A helical minibinder against a sulfite oxidase-like oxidoreductase

Our target, a sulfite oxidase-like oxidoreductase from Halanaeroarchaeum, has this sequence: MTESVADRFEIPNPITVVGDRTLRLDDTVRTLPVTTRSAEVVCASGNRYSAEWTGISGETLCEIGTAPPETTHLLVESRDGYRMAVSIADGLAGVLAFQKDGRPIGENAPYSNRFVAPGVEGARDVKGVSRIEFHALDPGTDPERLEQVEPDDDRFEAER

Our starting binder, 81 residues long, has this one: NEIEELSEEAKEALEEYRNAPSEESEERVRRVFRRLFRAIQEAIRRGDEEAKRLLKEAFAIYLKVMKYMRAREEEREAKKQ

Predicted starting complex, target first:
């Protein structure tokens, strides 16, 4: 049986998903399936921990977000302007999480969500996601170019 | 190789789902495709140019599959009314 967003958590900060059409993820999104995935987070220091992350899977995001079939990367952006390009393979395996170990992320962090994906170091995870875009990069294009939009320097320090 | 084996397993999982739709066959499709995408990702990290093309092809297929599976889930939710 698939749990829905309405049964499990709230989306206090809306998230814009930009595919062929633009979708707004907020508390009006009641029927989306909820996914829990265990994932190990690798910190910049090399320390590791595992947690259960509950939210909206990368697979669901691609489907409801109308990702074009030629998509190669997700560009995940925080409210503070931090951006990370995630390969579609990592993105599909990931979770836009609203709960950690069954508890709302916002109880212990200054952000309400986090995009967690295998193969992505935890220090690079986007926290406080406000926008997700689907990009089709040519094979010779360095995906880090998508990250090079300079955000405002007043980005909050949120890493815990 | 692993990608070829997983691609064949994905085809089998899709055929099983088509012939006998169920929560179990849906989950097998999702599980096999996640494994396939992980294998392709690793090949891309090693610089395999063919793996980038395979990603695009596999993703296009999976989007169609996800759309179909979601439509069936919506039908199940409607029946609960």
């Amino acid at each position: 049986m698939t749990e829905s967003v309405a049964d499990r958590f709230e989306i206090p900060n809306p998230i814009t998903v930009v595919g062929d059409r633009t979708l707004r993820l907020d508390d009006t999104v009641r029927t989306l399936p909820v996914t829990t995935r265990s994932a190990e987070v690798v910190c910049a220091s090399g320390n590791r921990y595992s947690a259960e992350w509950t939210g909206i899977s990368g697979e669901t995001l691609c489907e409801i977000g109308t990702a074009p079939p030629e998509t190669t990367h997700l560009l995940v952006e925080s409210r503070d302007g931090y951006r990370m390009a995630v390969s579609i393979a990592d993105g599909l395996a990931g979770v836009l999480a609203f709960q950690k170990d069954g508890r709302p992320i916002g109880e212990n962090a200054p952000y309400s969500n986090r995009f967690v994906a295998p193969g992505v170091e935890g220090a690079r995870d986007v926290k406080g996601v406000s926008r997700i875009e689907f990009h089709a990069l040519d094979p010779g294009t360095d995906p880090e170019r998508l990250e090079q939009v300079e955000p405002d320097d007043d980005r909050f320090e949120a890493e815990r | 190789n692993e990608i070829e084996e997983l691609s064949e397993e994905a085809k089998e999982a899709l055929e099983e789902y088509r012939n006998a739709p169920s929560e179990e066959s849906e989950e097998r499709v999702r599980r096999v495709f996640r494994r396939l995408f992980r294998a392709i990702q690793e090949a891309i990290r090693r610089g395999d140019e063919e793996a980038k093309r395979l990603l695009k092809e596999a993703f296009a297929i999976y989007l169609k599959v996800m759309k179909y599976m979601r439509a069936r889930e919506e039908e199940r939710e409607a029946k609960k009314q």

The site takes in a helical stretch of the target around Glu59, Cys62 and Glu63, a loop from Ala67 to Thr71, and a helical patch around Ile88, Ala89 and Leu92. The binder meets it mainly with its third helix, while Phe37 reaches in from the second. Every structure and binding effect here is a prediction, and nothing has been measured. Each candidate is built from, and compared with, the best design so far, which I call the working design.

We begin with Y17F/M66L. Computationally, this binder compares very favorably with the starting design. Binder position 17, in the first helix, has no steady contact with the target as either tyrosine or phenylalanine. Leu66, in the third helix, lies against the target's Glu59 and Glu63, just as methionine did. Leucine is less flexible and may cost less to hold in place, but the contacts don't explain the gain or tell us which mutation supplies it. Both are carried into the working design.

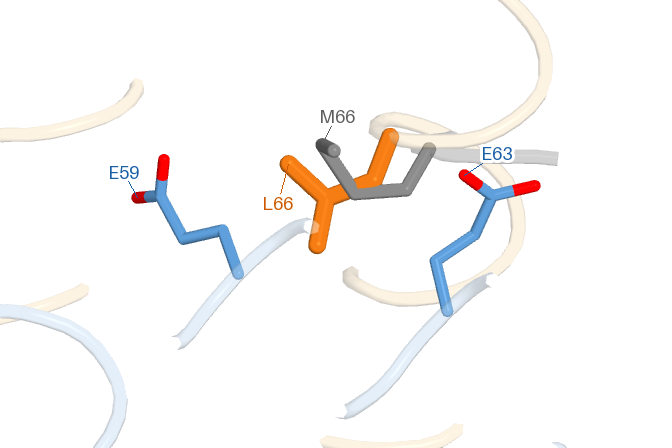
M66L beside the target's Glu59 and Glu63, with the old side chain in gray, the new one in orange and target residues in blue. Throughout, dashed lines are the polar contacts of just the one model drawn; the discussion ignores those that don't recur across predictions.

With E49K/R70N/Q81N, the predicted association seems to deteriorate sharply, and no reliable bound arrangement emerges. In the working design, the binder's Glu49 touches the target's Pro139, and its Arg70 rests against Pro33 and forms a salt bridge with Glu63. Gln81, at the binder's tip, makes no lasting contact. Asparagine is too short and too neutral to replace that bridge, though the charge reversal at 49 could also matter. We keep none of them.

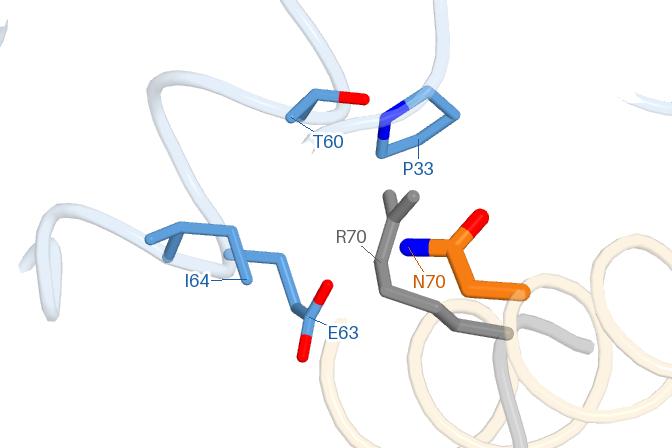
R70N near the target's Pro33, Thr60, Glu63 and Ile64, with the variant laid onto the earlier design's pose.

The computed binding call for S7L/F37L/R70N is a heavy loss, again without a trustworthy pose. The binder's Ser7 was not engaging the target, but its Phe37 was covering the target's Ala89 and Leu92, and leucine offers that greasy patch less surface. Since Arg70 goes too, we cannot separate the effects. The working design stands.

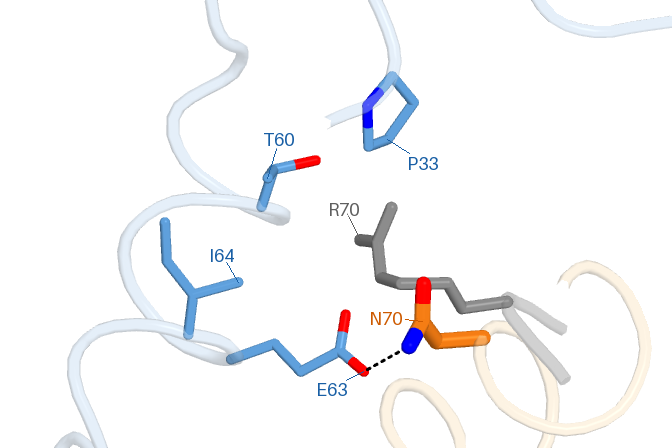
R70N with the target's Pro33, Thr60, Glu63 and Ile64.

Now, when it comes to F59I/K64Q/R70N, predicted binding gets much worse. The binder's Phe59 had been lodged among the target's Cys62, Ala67, Pro69, Thr71, Ile88 and Leu92. This candidate docks differently, with Ile59 against the target's Phe156 and Asn70 against Ala123, while position 64 stays out of contact. Changing a hydrophobic anchor and a charged one together may leave too little to specify the original site. We set it aside.

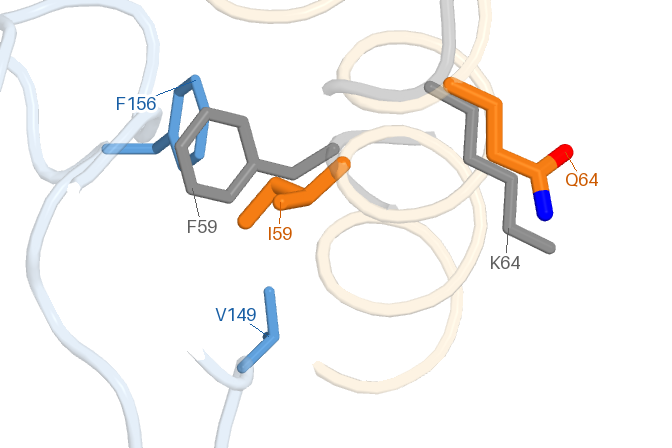
F59I/K64Q with the target's Val149 and Phe156, the old binder laid onto the new pose.

Provided L55I/Y62F/K67E is present, the binder's hold is expected to loosen greatly, and the model cannot place it with confidence. The binder's Leu55 had touched the target's Thr72, its Tyr62 had leaned on Leu92 and hydrogen-bonded to Glu59, and its Lys67 had lain against Glu63. Phenylalanine lacks the hydroxyl for that bond, and glutamate at 67 would bring negative charge up to an acidic neighbor. Either could hurt, and nothing is carried forward.

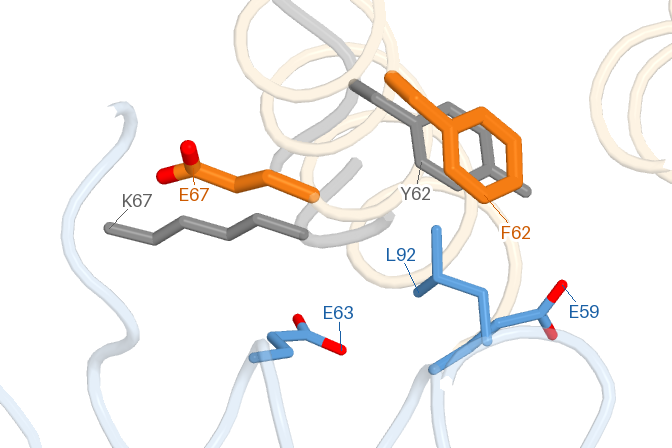
Y62F/K67E with the target's Glu59, Glu63 and Leu92.

Computationally, the binder carrying K64Q/R70N compares very unfavorably with the working design. Position 64 is off the interface before and after. Asn70 still touches the target's Glu63, but the salt bridge and the contact with Pro33 are gone, and the binder's Arg34 also leaves the target's Ala93. This points toward Arg70, whose long, positive side chain suits an acidic helix. The working design is unchanged.

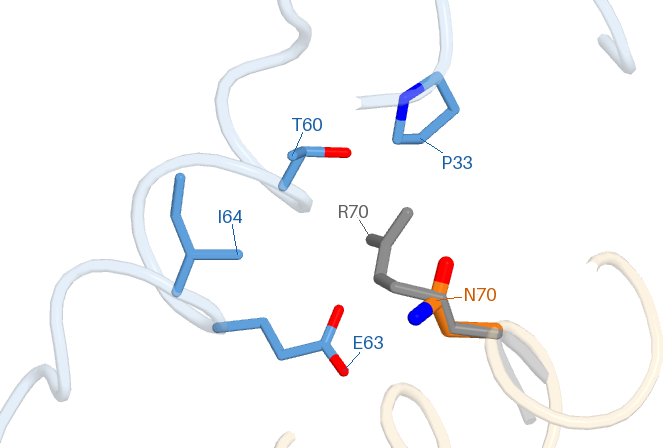
R70N alongside the target's Glu63, with Pro33, Thr60 and Ile64 also drawn.

With K52A/F59L/K64Q, the modelled association seems to improve. Ala52 gives up lysine's salt bridge to the target's Asp138 and its hydrogen bond to the Leu137 backbone, and only grazes Pro139. Leu59 keeps the target's Pro69, Thr71 and Ile88 but lets go of Cys62, Ala67 and Leu92. Elsewhere, the binder's Ile44 and Lys56 lose Pro139 and Pro69 respectively, while its Arg70 picks up Ile64. So much lost contact hardly explains a gain, though the helix may seat more comfortably. All three mutations stay. Notice that Gln64, still out of contact, is tolerated here, which strengthens the case against R70N in the previous candidate.

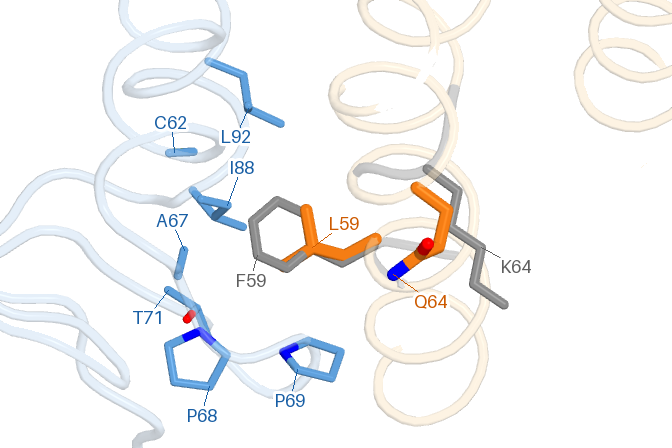
F59L/K64Q with the target's Cys62, Ala67, Pro69, Thr71, Ile88 and Leu92.

The predicted binding call for L59N/L66R/E73D is a large loss, with no dependable docking. Asparagine puts a polar amide where the binder's Leu59 met the target's Pro69, Thr71 and Ile88. Arginine at 66 might look attractive beside the target's Glu59 and Glu63, but any benefit fails to rescue this combination. The binder's Glu73 had only brushed Thr2. I suspect the loss of hydrophobic side chains, and we leave all three mutations behind.

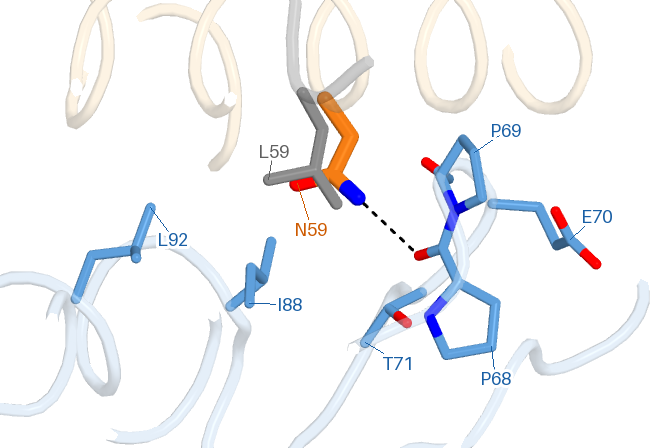
L59N near the target's Pro69, Thr71, Ile88 and Leu92.

When it comes to E23R/Q41I/R70I, computed binding gets worse. Binder position 23 loses a faint contact with the target's Met1. In the second helix, Ile41 meets the target's Thr72, Ser87 and Ile88, where glutamine met Ser87 and Ala89. Ile70 lies against Pro33, Thr60 and Glu63 but cannot form a salt bridge. The binder's Arg30 and Lys56 gain contacts, while its Leu66 loses Glu63. The new packing apparently does not pay for the missing charge pair, and the working design stands.

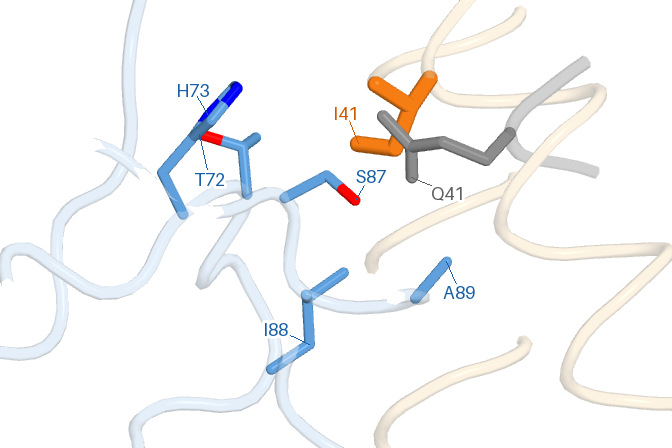
Q41I with the target's Thr72, His73, Ser87, Ile88 and Ala89.

With F37Y/L63H/L66Q in place, the binder's hold is predicted to loosen severely, leaving no convincing pose. Each mutation makes a contacting side chain more polar: Phe37 had faced the target's Ala89 and Leu92, Leu63 its Cys62, and Leu66 its Glu59 and Glu63. Burying polar groups is costly unless they find hydrogen-bond partners, which may be the trouble here. None is kept.

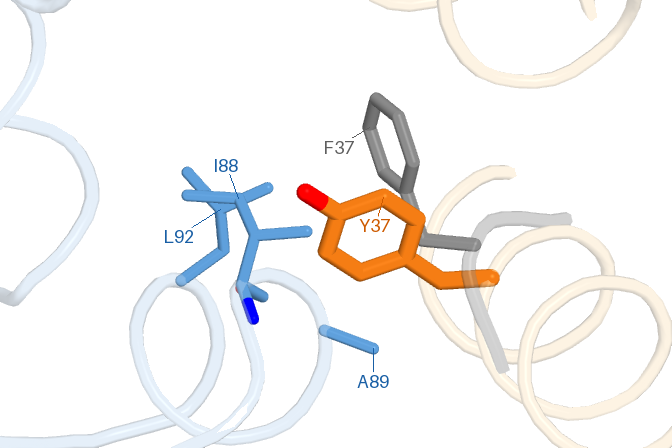
F37Y near the target's Ile88, Ala89 and Leu92, with the variant laid onto the earlier design's pose.

Computationally, the binder carrying K56P/K67M/R70A fares far worse than the working design. Pro56 and Met67 still meet the target's Glu70 and Glu63, as the lysines did, and the binder's Ala60 gains Pro69. But Ala70 scarcely reaches Glu63, losing both the salt bridge and Ile64. Every mutation here removes positive charge beside a target glutamate, and proline may also distort the third helix. We pass over this candidate.

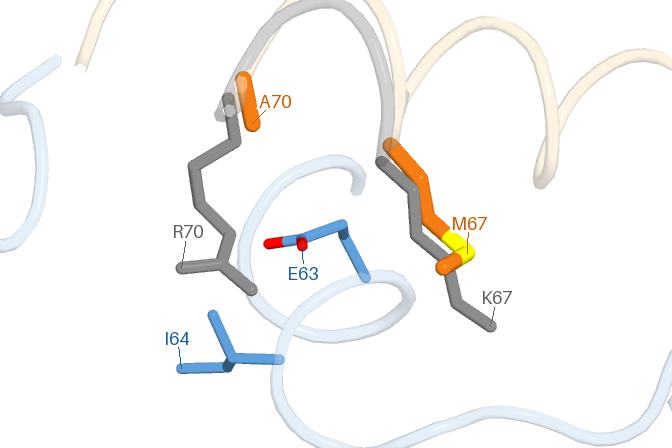
R70A/K67M with the target's Glu63 and Ile64.

With Q41E/L55V/L59V, the predicted association seems to deteriorate badly. The pose shifts, and although Glu41 hydrogen-bonds to the target's Ser87, it sits close to the like-charged Asp90. Val55 loses leucine's contacts with the target's Thr72 and Ile88, Val59 retains only Ile88, and the binder's Arg70 slips off Ile64. Charge repulsion and valine's short reach are both plausible causes. The working design remains.

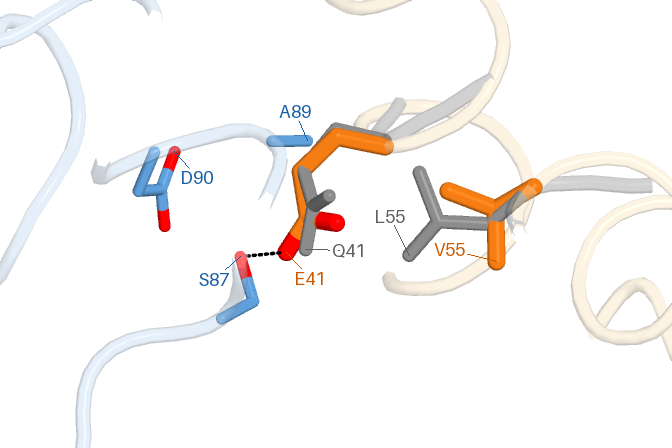
Q41E/L55V with the target's Ser87, Ala89 and Asp90, the old binder laid onto the new pose.

The computed call for L59Y/K80V is a steep loss, and no bound arrangement is credible. The binder's Lys80 had only skimmed the target's Met1, so suspicion falls on position 59. Phenylalanine was accommodated there earlier, which suggests that tyrosine's hydroxyl, more than its ring, sits poorly near the target's Pro69 and Ile88. Neither mutation is retained.

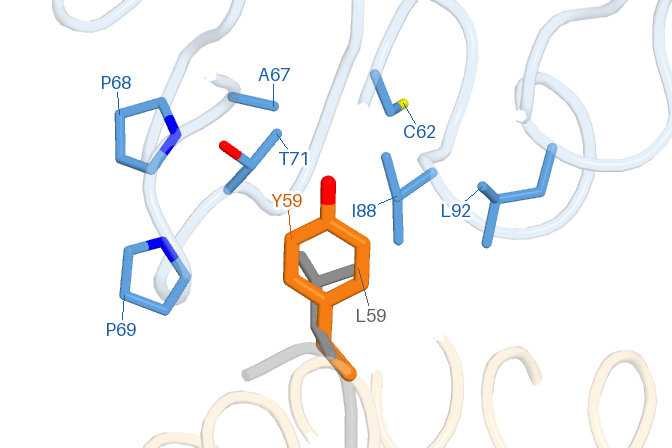
L59Y among the target's Cys62, Ala67, Pro69, Thr71, Ile88 and Leu92.

Now, for L55Q/Y68E, predicted binding gets better. Gln55 gives up the target's Thr72 but stays against Ile88, and binder position 68 has no steady contact either way. Nearby, the binder's Gln41 turns a simple contact with the target's Ser87 into a hydrogen bond. Position 55 may welcome an unbranched side chain with a polar tip, though Glu68 could be contributing indirectly. Both mutations enter the working design.

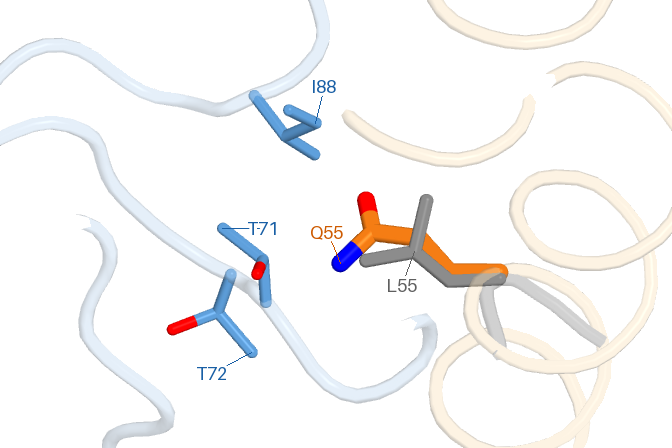
L55Q with the target's Thr71, Thr72 and Ile88.

Provided R30M/E73I is present, the binder's grip is expected to stay about the same. Binder position 30 just grazes the target's Glu59 with either side chain. Ile73 stays against the target's Thr2, trading glutamate's hydrogen bond there for contact with Pro33, perhaps an even exchange. The working design stays as it is.

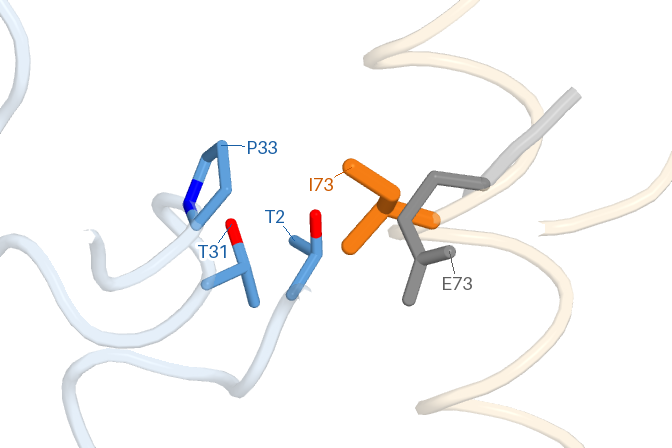
E73I with the target's Thr2, Thr31 and Pro33.

The best design overall therefore carries Y17F/K52A/L55Q/F59L/K64Q/M66L/Y68E. It is predicted to bind far better than the start, with a confidently modelled interface, and its sequence is: NEIEELSEEAKEALEEFRNAPSEESEERVRRVFRRLFRAIQEAIRRGDEEAARLQKEALAIYLQVLKEMRAREEEREAKKQ

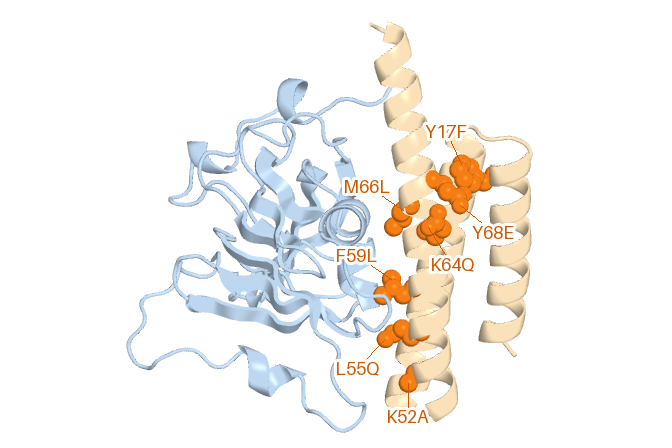
The whole final complex, with the target pale blue, the binder pale orange and the side chains that differ from the start as orange spheres.

So what does this target want? Bearing in mind that the mutations came in groups, the predictions favor a hydrophobic center: leucine at binder position 59 against the target's Pro69, Thr71 and Ile88, Phe37 over Ala89 and Leu92, Leu63 on Cys62, and Leu66 along Glu59 and Glu63. Around it, they favor Arg70 bridging to the target's Glu63, with lysines at 56 and 67 beside target glutamates. They also favor the binder's Tyr62 hydrogen-bonding to Glu59, a neutral Gln41 bonding to Ser87, and Gln55 against Ile88. Binder positions 30 and 73 look more forgiving, and the salt bridge from position 52 seems dispensable.

The predictions argue against replacing Arg70 with a neutral residue, putting polar or beta-branched side chains at 59, making the other hydrophobic contacts polar, placing proline within the third helix, or bringing negative charge near the target's Glu63 and Asp90.